User: What surface does this minibinder cover on putative odorant-binding protein 29 from Culex?

Target: MNRLITVSLVLVLAVQVYSQGPFKEILLAVRRGMVQDCKESLGATDADVEHIINANEPENRVQKCLAHCAMKQFGVLNGRKFNKQGFASVAKLVIFLDKRKSRYVDQVADECDKIDNEDLCEVGAELMMCAVKGLQRRGIQL

Starting binder: SEMEEKVAEFKKRLEEADLSKEELKETKSLMESLHKQVKKVEGRGGLEEDLKLLEKYIEIIDEFLQ

Predicted complex (target, then binder):
């Protein structure tokens, strides 16, 4: 039964067609709302926020710092340390608890847990891209 | 309303997913964890509707668990 693979494809296409999946829209709205303090404190623009909440690679230092602040707000990291349990919880909502994809999420979490950088903004960018690319390699689009 | 549309879509998706009671309980637990995270930043604006929506989703999951 591949219903959750189908749901993952719908999440990728939902912006373009119709069905957004029940968690993607709320997660985007929550991401946007939760990062408003981050936006203001870092001098980021609305375009920077949209760039980061849509999982695009940070293009400058402000966007890297925004990624770190946003990931901290979601409990995906603490300081410079990845919180793989926090990451796994959020990612499993996106895949709607598909058991096979849940194991892929756990694998990505273990891979990204190895990243360390004393620069909080750089570690935020590195962790974000590790998670995004790790899931993409396993057929999971955030 | 937009909230009513999102609630109806969520209920439809749960019906189509045909989740087991264990899967429903796990989904509820994850939604409750997300709710806690959002409440930590409550009051920053734009989150009140999202909190209400999460609460409605949890209620719907509980209905399916009955």
């Amino acid at each position: 039964m591949n219903r959750l693979i189908t749901v993952s494809l719908v999440l990728v296409l939902a912006v373009q067609v119709y069905s957004q999946g029940p968690f993607k829209e709320i997660l985007l709205a929550v991401r946007r709302g939760m990062v408003q303090d981050c936006k203001e404190s870092l001098g980021a623009t609305d375009a920077d926020v949209e760039h980061i909440i849509n999982a695009n690679e940070p293009e400058n230092r402000v966007q890297k710092c925004l990624a770190h602040c946003a990931m901290k707000q979601f409990g995906v990291l603490n300081g410079r340390k990845f919180n793989k349990q926090g990451f796994a919880s959020v990612a499993k909502l996106v895949i709607f608890l598909d058991k096979r994809k849940s194991r892929y999420v756990d694998q990505v979490a273990d891979e990204c847990d190895k990243i360390d950088n004393e620069d909080l903004c750089e570690v935020g960018a590195e962790l974000m891209m590790c998670a995004v690319k790790g899931l993409q390699r396993r057929g999971i689009q955030l | 309303s937009e909230m009513e549309e999102k609630v109806a879509e969520f209920k439809k998706r749960l019906e189509e997913a045909d989740l087991s009671k264990e899967e429903l309980k796990e989904t509820k637990s994850l939604m409750e964890s997300l709710h806690k995270q959002v409440k930590k930043v409550e009051g920053r604006g734009g989150l009140e509707e999202d909190l209400k929506l999460l609460e409605k989703y949890i209620e719907i999951i509980d209905e399916f668990l009955q």

Advisor: The site is a largely hydrophobic patch of helices and neighboring loops, with a few charged residues. The 66-residue binder has three helices, and its starting version cannot be placed on the target with confidence. Every structure and effect here comes from computational prediction, with nothing measured in a lab.

User: Binder Gly45, in helix 2, has no reliable contacts to go on. Would you expect Gly45 to Met to loosen the binder's hold?

Advisor: No, the predicted hold tightens greatly, and this mutant becomes the current lead. Met45 lies against target Arg32 and Gly33. Glycine leaves room on the target helix, which a flexible hydrophobic side chain can probably fill. Methionine may also steady the binder's own helix.

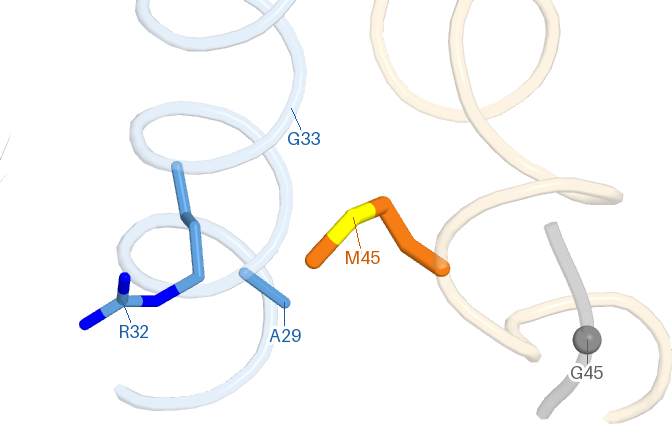
Gly45 to Met near target Ala29, Arg32 and Gly33, with the old binder overlaid on the new pose, the old residue gray, the new orange and target residues blue. Throughout, dashed lines are the polar contacts of just the one model drawn; the discussion ignores those that don't recur across predictions.

User: Binder Met31, in helix 2, touches target Phe23 and Phe96. Rate Met31 to Ile: helps, hurts, or neutral?

Advisor: It helps predicted binding and is carried forward. Ile31 keeps target Phe23 but gives up Phe96, while binder Leu34 gains target Ile26. The shorter side chain may let its neighbors settle closer.

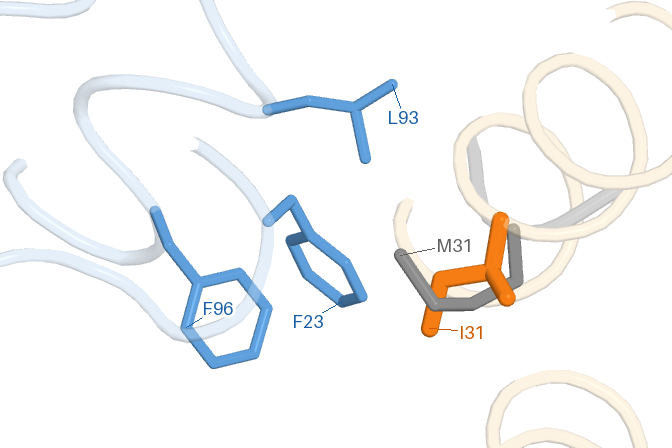
Met31 to Ile beside target Phe23, Leu93 and Phe96.

User: Binder Leu51, in helix 3, makes no consistent target contact. Does Leu51 to Ala enhance affinity over the current lead?

Advisor: No, predicted affinity is comparable, so the lead stays. Alanine also stays clear of the target, which probably explains the indifference.

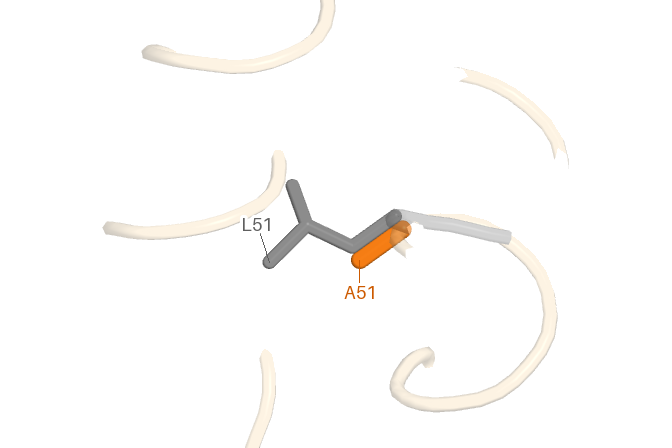
Leu51 to Ala, with no target residue near enough to show.

User: Binder Leu47, in helix 3, rests on target Ala29. True or false: with Leu47 to Val, the binder no longer binds as well as the current lead.

Advisor: False; it is predicted to bind about as well, and Leu47 stays. Valine only grazes target Ala29, suggesting that close packing here is dispensable.

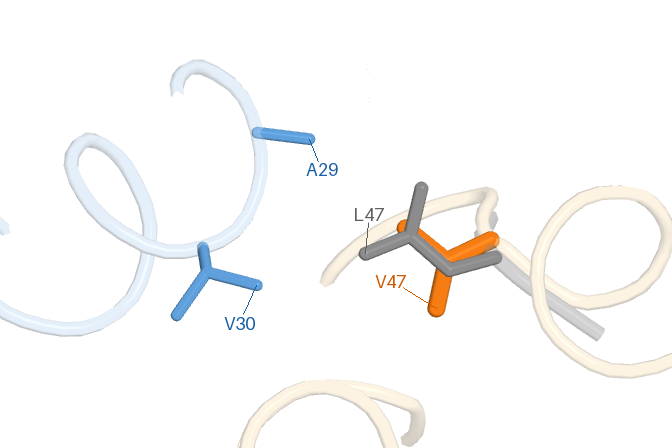
Leu47 to Val beside target Ala29 and Val30.

User: Binder Met45 covers target Arg32 and Gly33. What would you expect from Met45 to Phe?

Advisor: Expect much weaker binding, so Met45 stays. Phe45 keeps target Gly33 but trades Arg32 for Gln36 and Asp37. Binder Phe10 gains target Phe23, but binder Thr27 and Val41 lose target Phe96 and Val30, respectively, and binder Gln37 loses its hydrogen bond to the backbone of target Phe74. A rigid ring probably cannot follow this surface as methionine does.

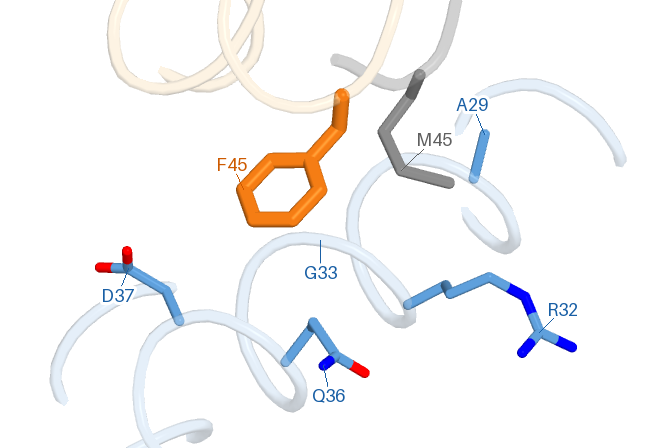
Met45 to Phe among target Arg32, Gly33, Gln36 and Asp37.

User: In binder helix 2, Ile31 touches target Phe23, Val38 brushes target Ile26 and Val30, and Val41 meets target Val30 and Gly33. Quick check on Ile31 to Val, Val38 to Phe and Val41 to Lys together: gain, loss, or wash?

Advisor: A large predicted loss, and none is kept. Val31 retains target Phe23, Phe38 meets target Val30, Met34 and Phe74, and Lys41 hydrogen-bonds to the backbone of target Gln73. The binder shifts, rearranging contacts around target Phe23, Phe96 and Leu97. Added bulk or a charge on a hydrophobic patch could be responsible, but the effects cannot be separated.

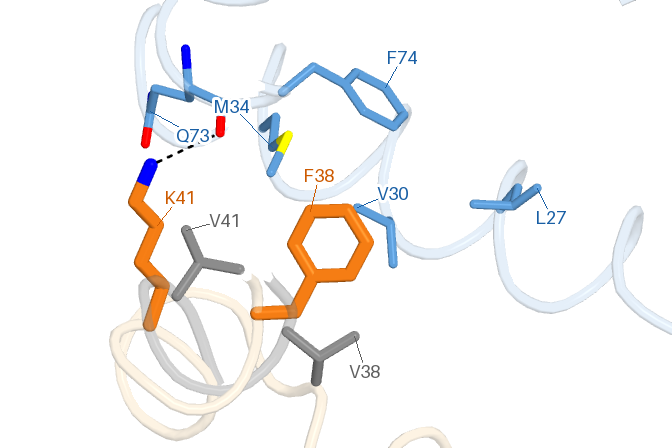
Val38 to Phe and Val41 to Lys near target Val30, Met34, Gln73 and Phe74, with the old binder overlaid on the new pose.

User: Binder Arg13, in helix 1, hydrogen-bonds to the backbone of target Gln20. Would you expect Arg13 to Ile to loosen the hold?

Advisor: No, the modelled hold is essentially unchanged, and the lead stands. Ile13 loses that bond and only skims target Phe96 and Leu97. The bond probably adds little, perhaps because water competes for it.

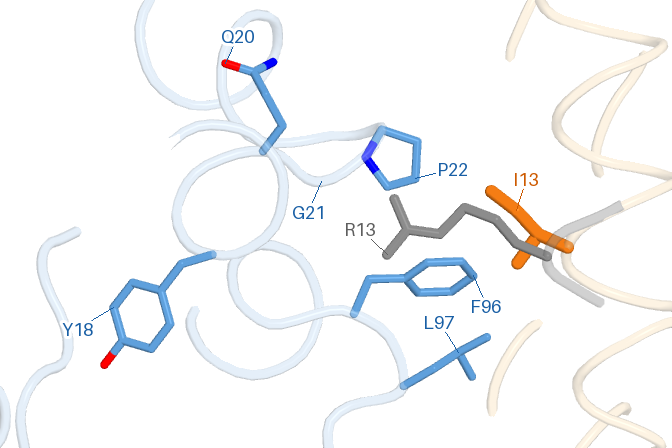
Arg13 to Ile near target Gln20, Pro22, Phe96 and Leu97.

User: Binder Leu30, in helix 2, sits against target Ser89 and Leu93. Does Leu30 to Phe help, hurt, or make no difference?

Advisor: It hurts predicted binding badly, so Leu30 stays. Phe30 keeps target Leu93 but loses Ser89, and binder Gln37 loses both its packing and its hydrogen bond with target Phe74. The ring may be too broad to let helix 2 lie snugly.

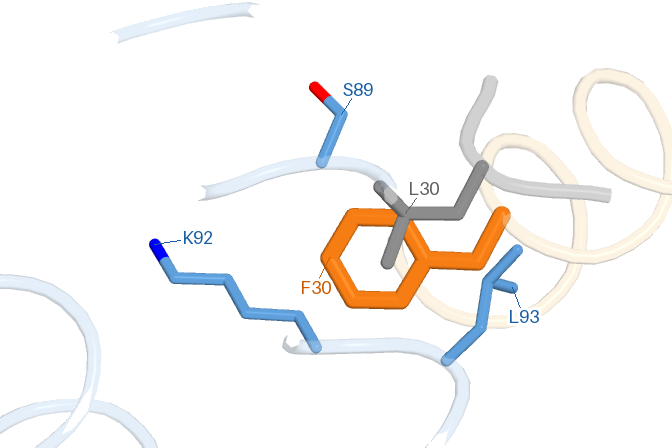
Leu30 to Phe beside target Ser89, Lys92 and Leu93.

User: Binder Ser33 and Gly43, in helix 2, lack lasting target contacts, as does Leu51. Does combining Ser33 to Phe, Gly43 to Lys and Leu51 to Ala enhance affinity?

Advisor: Yes, predicted affinity is enhanced, and all three enter the current lead. Phe33 reaches target Ser89 and Val90, while Lys43 and Ala51 stay off the target. Binder Gln37 loses its hydrogen bond to target Phe74, so that bond seems dispensable. Leu51 to Ala is neutral alone. New aromatic packing is a plausible cause, but replacing glycine may also stabilize the helix, and neither mutation is isolated.

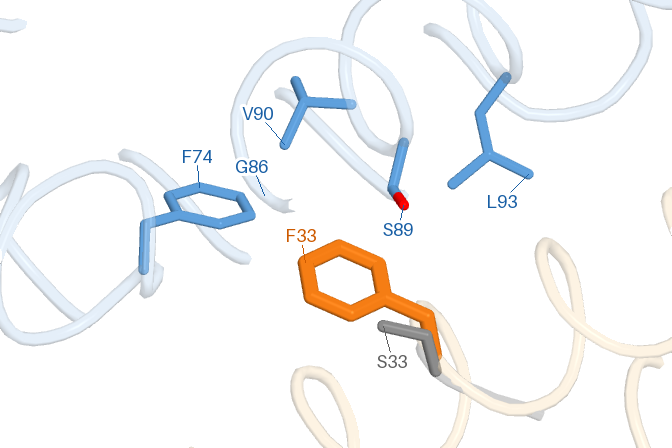
Ser33 to Phe among target Phe74, Gly86, Ser89, Val90 and Leu93.

User: Binder Asp50, in helix 3, touches target Ile26. True or false: Asp50 to Glu binds less well than the current lead.

Advisor: False; computed binding is about equal, and Asp50 stays. Glu50 still touches target Ile26, and binder Arg13 gains a hydrogen bond to the backbone of target Tyr18 without evident benefit. Either acid seems to serve.

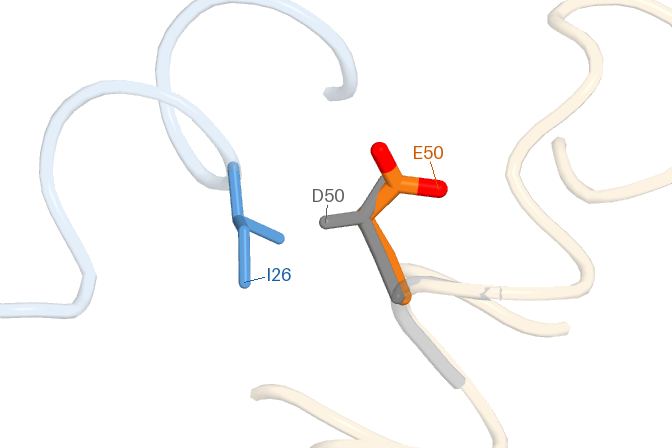
Asp50 to Glu beside target Ile26.

User: Binder Gln37, in helix 2, lies against target Met34 and Phe74. What would you expect from Gln37 to Leu?

Advisor: Expect roughly unchanged binding, so Gln37 stays. Leucine keeps both partners. Binder Phe33 gains target Leu93 while binder Val38 loses target Val30, changes that may offset each other.

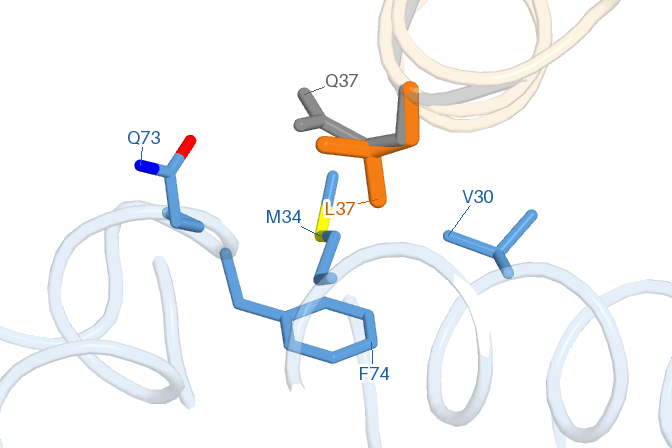
Gln37 to Leu among target Val30, Met34, Gln73 and Phe74.

User: Binder Arg13 now just brushes target Gln20, Gly21, Pro22, Phe96 and Leu97. Binder Ser20, in a loop, has no regular partner, and binder Arg44, in helix 2, forms a salt bridge with target Asp37. Arg13 to Lys, Ser20 to Asp and Arg44 to Lys together: gain, loss, or wash?

Advisor: A predicted wash, with none retained. Lys13 grazes target Leu97, Asp20 finds no partner, and Lys44 keeps the salt bridge. Conserving both positive charges probably leaves the interface chemistry much the same.

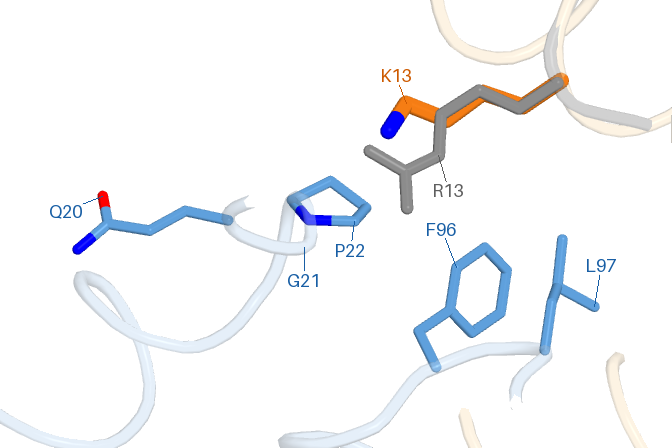
Arg13 to Lys near target Gln20, Gly21, Pro22, Phe96 and Leu97.

User: Binder Leu47 still rests on target Ala29. Would you expect Leu47 to Trp to loosen the hold?

Advisor: Yes, the predicted hold loosens sharply, and Leu47 stays. Trp47 still meets target Ala29, but the binder moves. Its Thr27 and Phe33 lose target Phe96 and Ser89, respectively, its Glu23 switches salt bridges from target Lys99 to Lys92, and helix 1 makes new contacts with target Phe96 and Leu97. Since valine is tolerated, excess bulk is the likely problem.

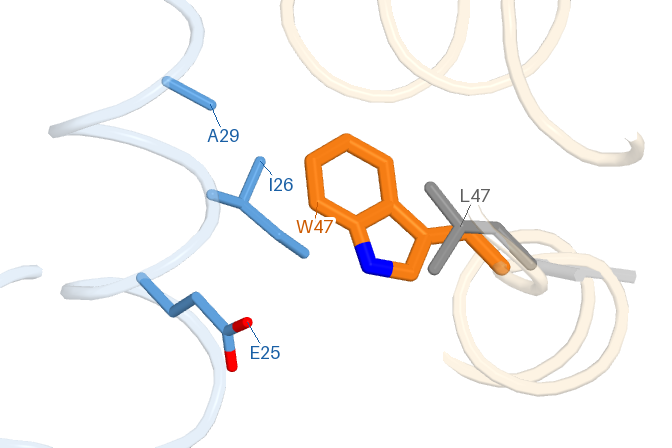
Leu47 to Trp near target Glu25, Ile26 and Ala29, with the old binder overlaid on the new pose.

User: Binder Arg13 has only those glancing contacts with the target's loops. Does Arg13 to Lys alone enhance affinity?

Advisor: No, computed affinity is comparable, and Arg13 stays. Lys13 lightly touches target Gln20, Pro22 and Leu97. With isoleucine also tolerated, this position seems peripheral.

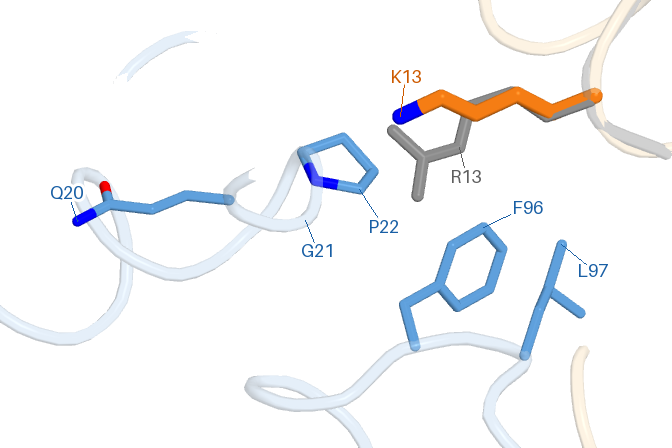
Arg13 to Lys beside target Gln20, Pro22 and Leu97.

User: Binder Phe10, in helix 1, leans on target Phe96. True or false: with Phe10 to Leu, binding falls below the current lead's.

Advisor: False; predicted binding is about as good, and the lead is unchanged. Leu10 still meets target Phe96, so the contact apparently needs no aromatic partner.

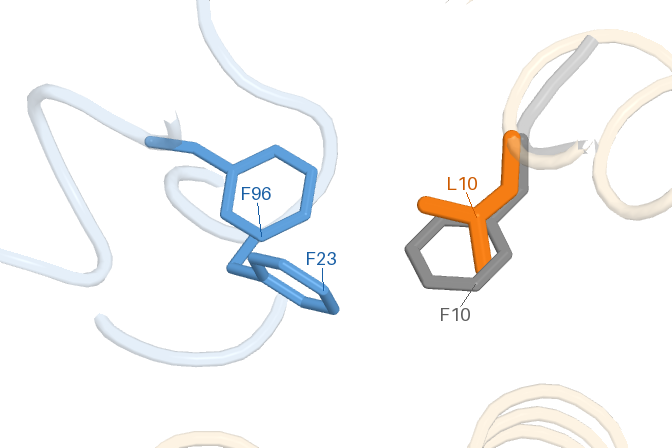
Phe10 to Leu beside target Phe23 and Phe96.

User: At that same contact with target Phe96, what would you expect from binder Phe10 to Val?

Advisor: Expect similar binding again, with Phe10 retained. Val10 touches target Pro22 as well as Phe96. Hydrophobic side chains of quite different sizes seem to fit, perhaps because these target loops can adjust.

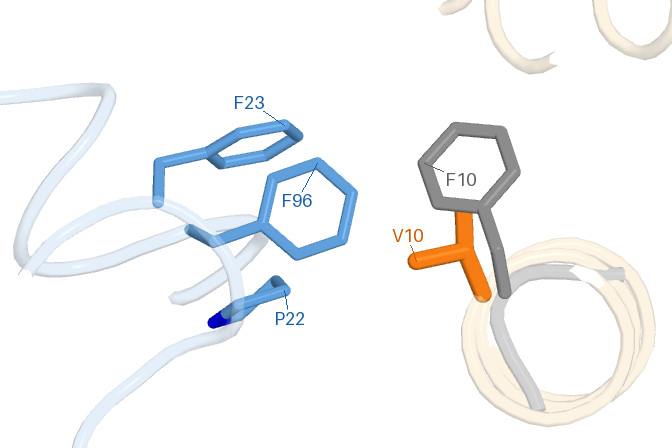
Phe10 to Val beside target Pro22, Phe23 and Phe96.

User: Binder Arg44 pairs its charge with target Asp37. Quick check on Arg44 to Asn: gain, loss, or wash?

Advisor: A wash in the predictions, so Arg44 stays. Asn44 hardly reaches target Asp37, and binder Val41 gains target Met34. Either the salt bridge contributes little, as is common on protein surfaces, or the added packing may compensate.

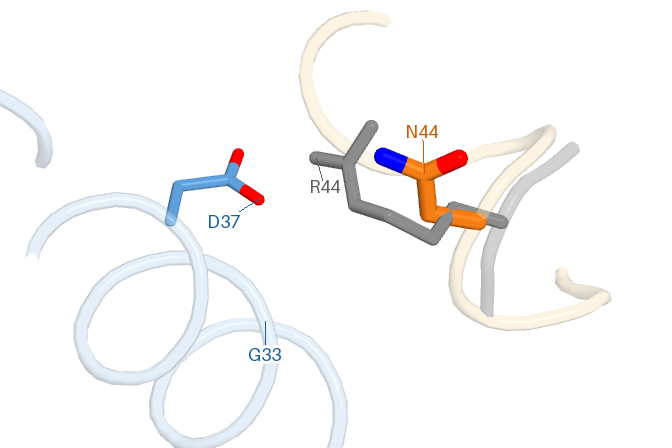
Arg44 to Asn beside target Gly33 and Asp37.

User: Binder Val38 now sits against target Val30. Would you expect Val38 to Tyr to loosen the hold?

Advisor: Yes, the modelled hold is far looser, and Val38 stays. Tyr38 touches target Ile26, Ala29 and Val30, but the binder is displaced. Helix 1 gains contacts, while binder Leu19, Glu23 and Thr27 lose target Leu97, Lys99 and Phe96, respectively. A large ring here probably acts as a wedge, which also fits the combined mutant containing Phe38.

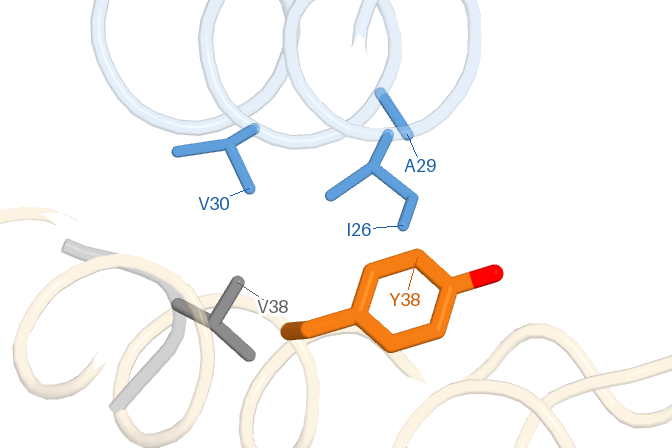
Val38 to Tyr near target Ile26, Ala29 and Val30, with the old binder overlaid on the new pose.

User: Which design comes out best overall?

Advisor: The one carrying Met31 to Ile, Ser33 to Phe, Gly43 to Lys, Gly45 to Met and Leu51 to Ala. Its interface is modelled with confidence, and its predicted binding is far better than the starting binder's.

Final binder: SEMEEKVAEFKKRLEEADLSKEELKETKSLIEFLHKQVKKVEKRMGLEEDAKLLEKYIEIIDEFLQ

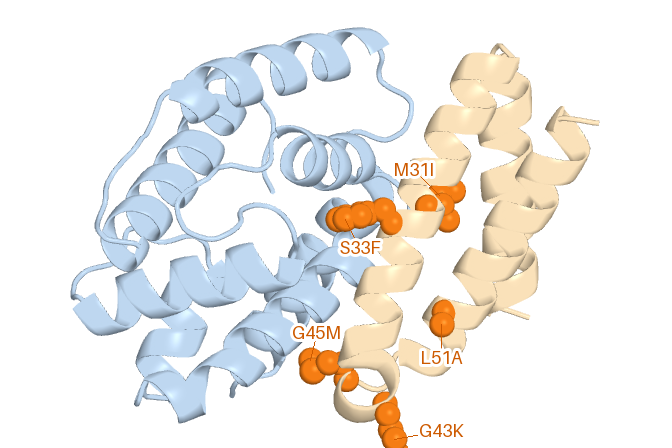
The whole final complex, with the target pale blue, the binder pale orange and side chains that differ from the start as orange spheres.

User: So what does this target want from a binder?

Advisor: The predictions favor a closely fitted, mostly hydrophobic face along binder helix 2. The clearest preferences are flexible Met45 over target Arg32 and Gly33, Ile31 against target Phe23, Leu30 against target Ser89 and Leu93, and small Val38 against target Val30. Binder Phe33 finds room for a ring at target Ser89 and Val90, though its support comes only from a combined mutant. Binder Leu34, never varied, lies among target Phe23, Ile26, Leu27 and Leu93, and binder Val41 covers target Val30 and Gly33.

Around that core, binder Leu54 and Tyr57 flank target Phe23, and binder Glu23 and Glu26 pair with target Lys99 and Lys92, all untested by mutation. Binder position 47 accepts leucine or valine, position 10 accepts several hydrophobic sizes, and positions 13, 37, 44 and 50 tolerate the substitutions tried.

The predictions disfavor glycine at binder position 45 and bulky aromatic rings at 30, 38, 45 and 47. A charge at 41 is suspect but never isolated. They favor side chains sized to the available space, since a larger one can add local contacts while unseating the rest of the interface.